Mutating a minibinder against a thioesterase domain-containing protein

The target was a thioesterase domain-containing protein from Actinomycetes.

Target sequence: MFFGESRLTLPVRPNDLDALGHVNNAVALEYLEAGRWDWLGRQGLVHGDRMIAVVARTEIDYLAEIPRGQIEVRTSLESPSAEEFDEDDLTFRARFRQRLHLPEVARPAVDALVTVAFLDADQRCLVSMQDFLAASAVSR

Starting binder sequence: MSRIQRAFAEYREFYAEAAARNGELSSLERFLFRAALRGLLKIAREEGDDESIEIVEEALRRFQ

Computed backbone of the complex, before any changes:
């Protein structure tokens, strides 16, 4: 299980920009989503039809404008911790700490905490992150 | 208090805070809360935890 920070570089496309030449706030959420899938992919996650990740809440601070160029999405798991992950099968939520960084800029342009629930679509019940990852990895 | 009952209390608090913030829960929040309760109920039944089964089943009946 990888519990570190992932970093994903994405282009800021012309269609991502508002009239002032800056990324609109809704597109920032799309960059964050890409970062979460990149992080999950490092866990060996393979997309499956039965188990889905659903965003339950996004807490986001817009701290700087994002111009055309590149953006780096940094994603880490704020909870569960590695210890909690190994010991707790009743936490059906993961909280991702995510930041968007401009090239060579130390301060983030966006800082977000994203709460994700893991759903068994067939049984319409939440499952632990452990079960979500195990079920998704088995198809490999 | 069992670990299932502690988890139930945490989910109830989380969604109570969400309802307070917005005046009511969204349809997605309602679905996710019920899905969490179904997840807890499944575990309570697997462990034979009758007290937790009763608590979670009552919550499912009240929360529509």
């Amino acid at each position: 299980m990888f519990f570190g920070e992932s970093r994903l570089t994405l282009p800021v496309r012309p269609n991502d920009l508002d009239a002032l030449g800056h990324v609109n706030n809704a597109v920032a959420l799309e960059y964050l989503e890409a970062g979460r899938w990149d992080w999950l992919g490092r866990q060996g996650l393979v997309h499956g039809d039965r188990m889905i990740a659903v965003v339950a809440r996004t807490e986001i601070d817009y701290l700087a404008e994002i111009p055309r160029g590149q953006i780096e999405v940094r994603t880490s798991l704020e909870s569960p911790s590695a210890e909690e992950f190994d010991e707790d099968d009743l936490t059906f939520r993961a909280r991702f700490r995510q930041r968007l960084h401009l090239p060579e800029v130390a301060r983030p342009a966006v800082d977000a905490l994203v709460t994700v629930a893991f759903l068994d679509a067939d049984q319409r019940c939440l499952v632990s992150m452990q079960d979500f990852l195990a079920a998704s990895a088995v198809s490999r | 208090m069992s670990r299932i009952q502690r988890a139930f209390a945490e989910y109830r608090e989380f969604y109570a805070e969400a309802a307070a913030r917005n005046g009511e829960l969204s349809s997605l929040e309602r679905f996710l809360f019920r899905a969490a309760l179904r997840g807890l109920l499944k575990i309570a039944r697997e462990e034979g935890d009758d007290e937790s089964i009763e608590i979670v089943e009552e919550a499912l009946r009240r929360f529509q």

All structures and binding effects described here were predicted, and none were measured.

Round 1 tried F8L in the binder's first helix, where the phenylalanine had no consistent contact with the target. The variant was predicted to bind about as well as the starting design. Leucine made no lasting contact either, suggesting that this side chain mattered little to the interface. The starting design remained the parent sequence, the one from which new variants were made.

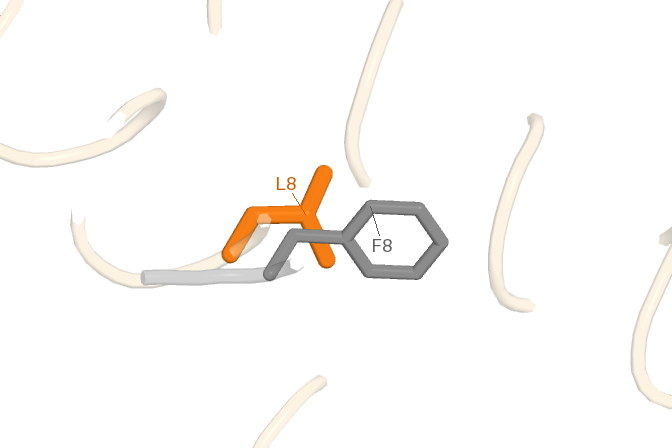
F8L, with the old side chain in gray and the new one in orange; target residues, blue in close-ups, are too distant to appear here. Only one of the repeated predictions is pictured each time, with dashes for its possible hydrogen bonds; a bond that most other predictions lack is treated as absent in the text.

Round 2 reversed a charge in the second helix with R34E, at an arginine that did not engage the target. According to the prediction, the variant bound much like the parent sequence. The glutamate also stayed clear of the target, and the mutation was not kept.

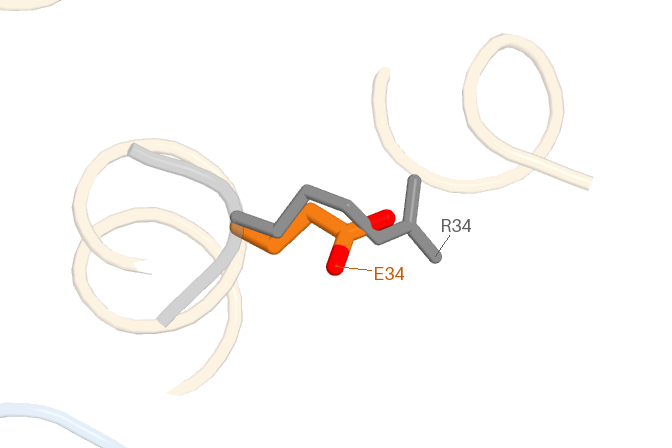
R34E, with no target residue near enough to show.

Round 3 tested R38K in the second helix. This arginine hydrogen-bonded to the backbone of target R124 and lay against R124 and C125, despite the two positive charges being close. Predicted affinity trailed that of the parent sequence, so R38 stayed. Lysine retained only the C125 contact. In this design, arginine's longer reach and backbone hydrogen bond apparently outweighed any repulsion.

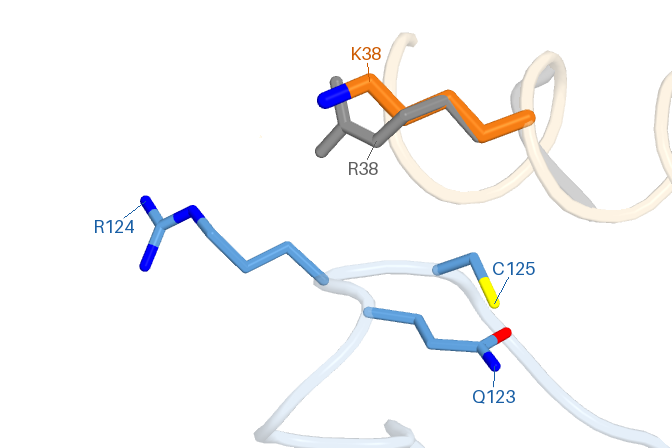
R38K beside target Q123, R124 and C125.

Round 4 used R38H to replace the same arginine, with its contacts to target R124 and C125. Carrying histidine, the binder was impaired in predicted binding, and the mutation was dropped. The variant could not be placed reliably on the target, so its contacts offered no explanation.

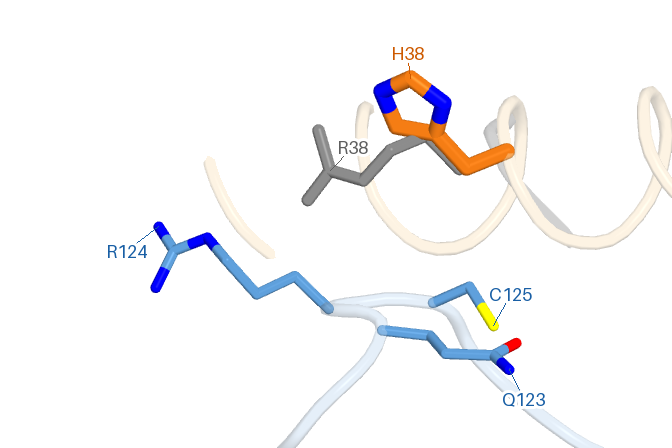
R38H beside target Q123, R124 and C125.

Round 5 introduced A18E in the first helix, where alanine had no regular partner on the target. With A18E installed, the design was predicted to be a superior binder. The glutamate formed a salt bridge with target R57, and elsewhere binder I43 came into contact with target D89. A longer, negatively charged side chain probably helped by reaching a positive charge that alanine could not use. This variant became the parent sequence.

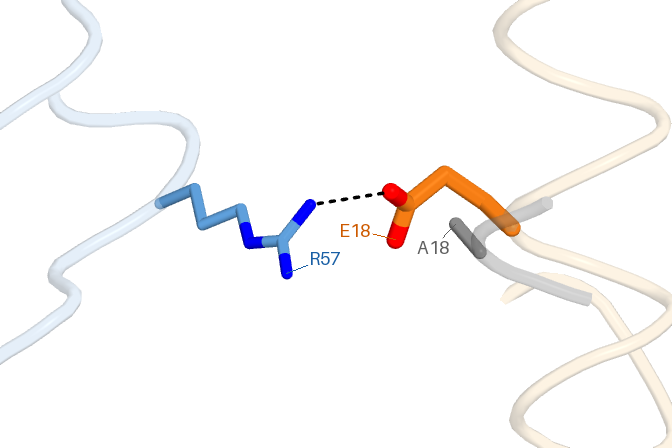
A18E with target R57.

Round 6 made A59Q in the third helix, at another alanine that did not engage the target. The modelled complex bound about as well as before. Glutamine found no partner either, and the parent sequence was unchanged.

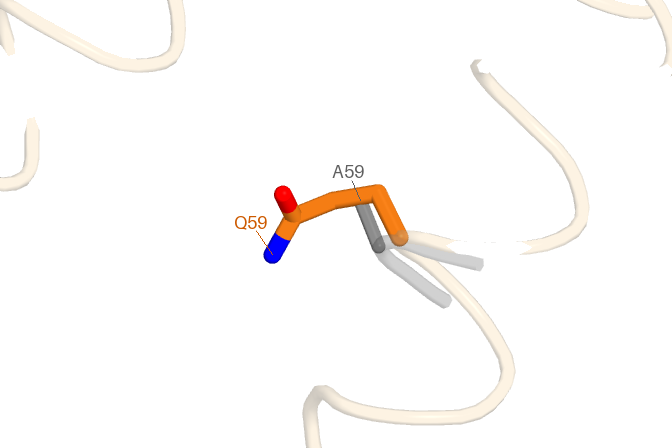
A59Q, with no target residue close enough to draw.

Round 7 removed a hydroxyl from the first helix with Y11F. The tyrosine hydrogen-bonded to the backbone of target L90 and F92 and rested against F92 and R93. The prediction had the variant binding worse than the parent sequence. Phenylalanine touched target F92 and L126 but could not make the hydrogen bonds. Nearby, binder R6 took over the salt bridge to target D89 from R3, and binder I43 lost contact with target D89 and F92. The hydroxyl, which likely helped position the helix, was retained.

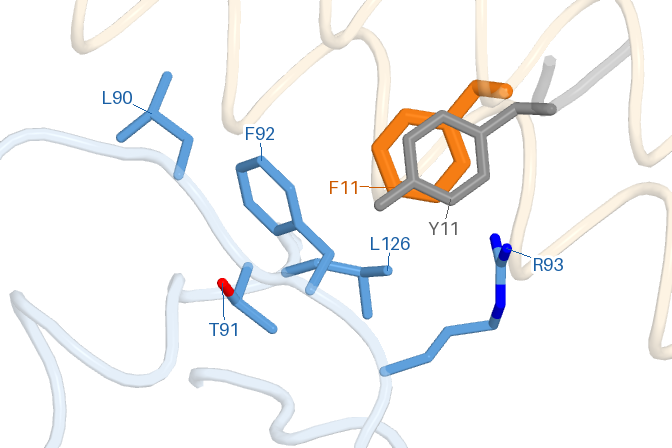
Y11F among target L90, T91, F92, R93 and L126.

Round 8 combined two mutations, E18W/L40F. Binder E18 held the salt bridge to target R57, while L40, in the second helix, leaned on target F92. Computed affinity fell far below that of the parent sequence, and both were discarded. Tryptophan lay against R57 without pairing with its charge, F40 still touched F92, and binder Y11 lost its hydrogen bond to target L90. The lost salt bridge, crowding by the larger rings, or both could have been responsible.

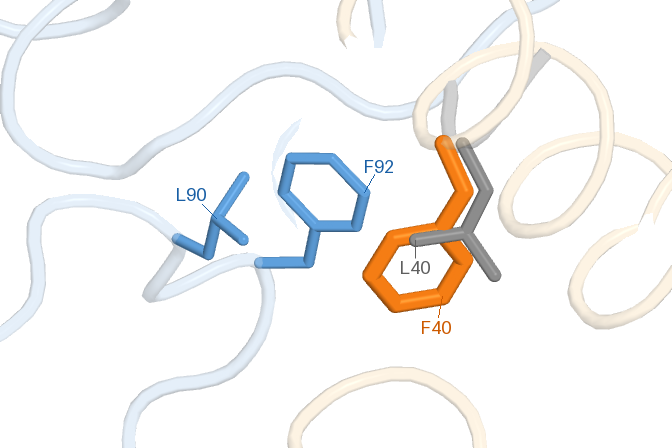
L40F, from the E18W/L40F pair, with target L90 and F92.

Round 9 tried R3K/Y11F in the first helix. Binder R3 formed a salt bridge with target D89 and touched L90, while Y11 hydrogen-bonded to the backbone of the same target loop. Predicted binding was impaired relative to the parent sequence, which stayed in place. K3 kept the L90 contact without the salt bridge, and F11 again met target F92 and L126 without hydrogen bonding. Since Y11F alone had already been unfavorable, the part played by R3K was unclear.

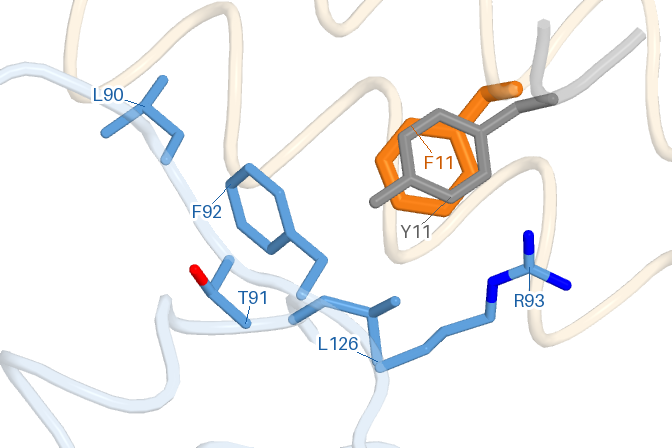
Y11F, from the R3K/Y11F pair, with target L90, T91, F92, R93 and L126.

Round 10 enlarged a second-helix side chain with A36F, where alanine touched only target L126. The result was computed to be a better binder. The ring reached both L126 and F92 on the target, probably covering a hydrophobic patch that a methyl group could not span. Meanwhile, the salt bridge to target D89 passed from binder R3 to R6, and binder Y11 gave up its hydrogen bond to target L90. A36F joined A18E in the parent sequence.

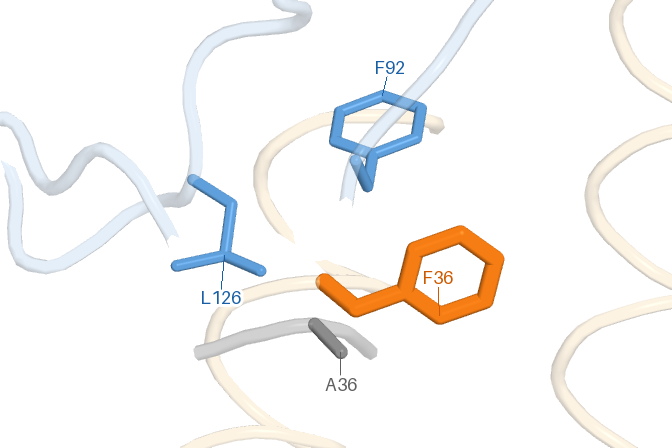
A36F with target F92 and L126.

Round 11 tested Y11F in this new setting, where the tyrosine lay against target F92 and R93 and hydrogen-bonded to their backbone. The modelled interface bound worse, and tyrosine stayed. Phenylalanine made only nonpolar contacts, with target F92 and L126. The added ring at binder position 36 apparently could not stand in for the hydroxyl.

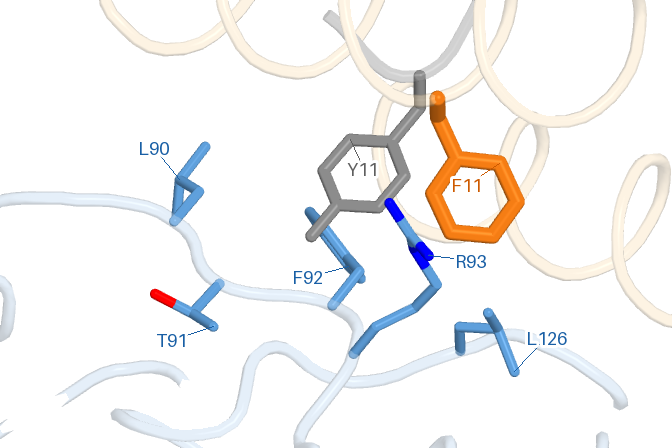
Y11F with target L90, T91, F92, R93 and L126.

Round 12 placed two aspartates in the second helix with S27D/E29D. Neither original residue was in regular contact with the target. According to the prediction, the variant bound better than the parent sequence, and both mutations were carried forward. D27 stayed off the target, D29 just grazed target R93, and binder Y15 gained a hydrogen bond to R93. A subtle rearrangement around that arginine may have helped, but neither mutation could be credited alone.

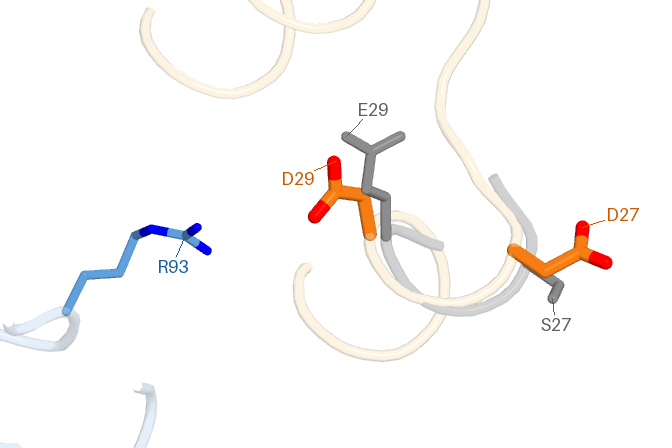
S27D/E29D with target R93.

Round 13 applied Y11F to the updated parent sequence, in which tyrosine hydrogen-bonded to the backbone of target F92 and touched F92 and R93. Predicted affinity trailed the parent's by a wide margin, and the mutation was rejected. F11 contacted target F92, R93 and L126, and binder E18 regained its salt bridge to target R57, which had lapsed in the parent. However, the backbone hydrogen bond disappeared, as did the one from binder Y15 to target R93. Losing both may explain the size of the drop.

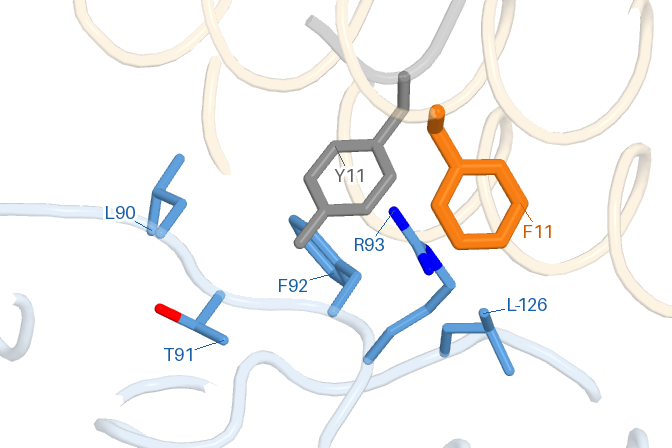
Y11F near target L90, T91, F92, R93 and L126.

Round 14 made R21E in the first helix, where the arginine sat near the positive charge of target R57. Carrying R21E, the binder was essentially unchanged in predicted binding, so R21 remained. The glutamate removed the like-charge pairing but formed no lasting contact, suggesting that the repulsion had cost little.

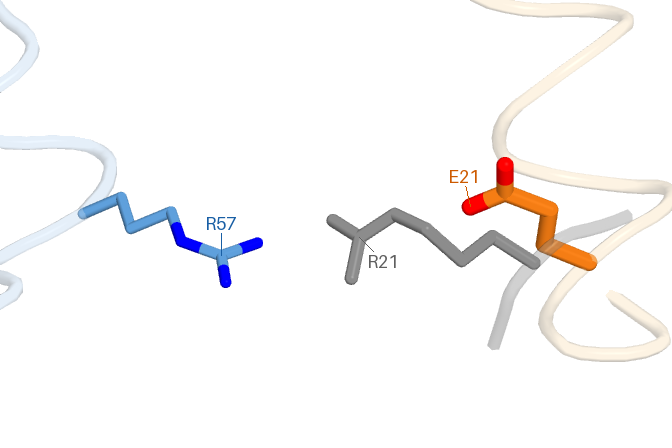
R21E with target R57.

Round 15 tested R38K/D50Q. Binder R38 still hydrogen-bonded to the backbone of target R124 and touched R124 and C125, while D50, in the third helix, had no consistent target partner. The variant was modelled as a roughly equivalent binder and was not adopted. K38 touched only C125, and Q50 stayed off the target. Either lysine was now tolerated or D50Q offset its cost.

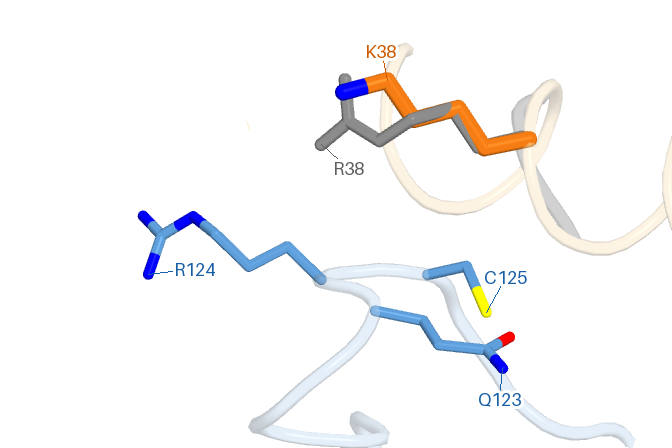
R38K, from the R38K/D50Q pair, with target Q123, R124 and C125.

Round 16 made R38K alone, replacing the arginine that contacted target R124 and C125. The variant was predicted to bind about as well as the parent sequence, which was kept. Lysine again touched only C125, so the tolerance did not depend on D50Q. Improvements elsewhere had perhaps made the interface less reliant on R38 than in round 3.

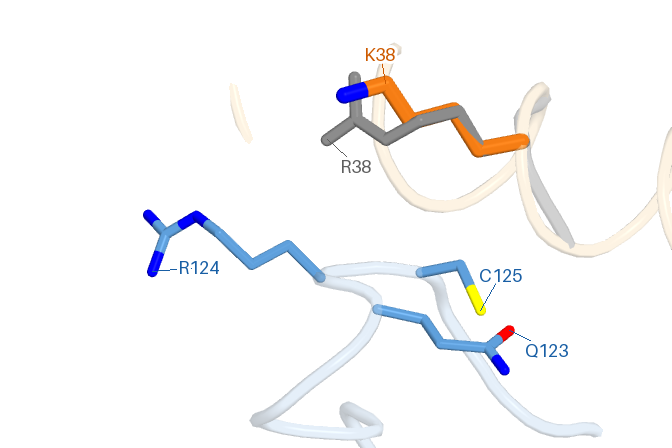
R38K with target Q123, R124 and C125.

The best design overall came from round 12 and carried A18E/S27D/E29D/A36F. It was predicted to bind far better than the starting design, with a confidently modelled interface.

Final binder sequence: MSRIQRAFAEYREFYAEEAARNGELSDLDRFLFRAFLRGLLKIAREEGDDESIEIVEEALRRFQ

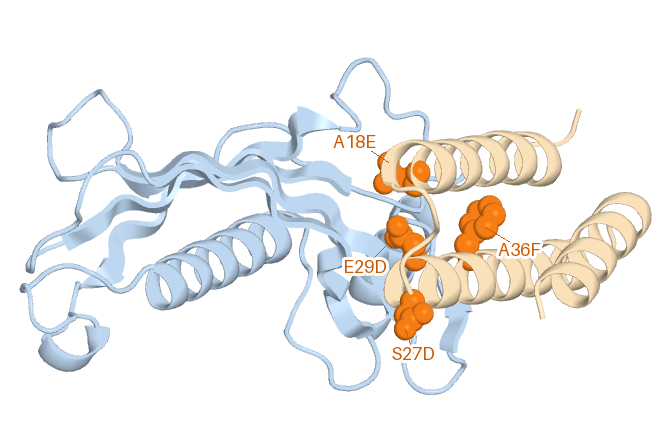
The final complex, with the target in pale blue, the binder in pale orange and the side chains that differ from the start as orange spheres.

The predictions favored a binder that combined hydrophobic cover of target F92 and L126 with hydrogen bonds to the nearby target backbone. The clearest preference was for tyrosine at binder position 11, since every variant lacking that hydroxyl fared worse. Position 36 did better with phenylalanine than alanine. Acidic residues near the target's arginines were also favored: glutamate at 18, although its salt bridge to target R57 was absent from the final model, and aspartate at 29, tested only together with aspartate at 27.

The rest of the final interface was less directly tested. Binder L28, F31, A35, L40 and I43 supplied a nonpolar face, with A35 also making a backbone hydrogen bond to target L126. Binder R3 touched target L90, and binder R6, Y15 and K42 made polar contacts with target D89, R93 and Q123, respectively. Arginine was the safest choice at position 38, though lysine was tolerated in the final design. The predictions argued against phenylalanine at 11, histidine at 38 and the bulky E18W/L40F pair, and showed no benefit from the mutations tried at positions 8, 21, 34, 50 and 59.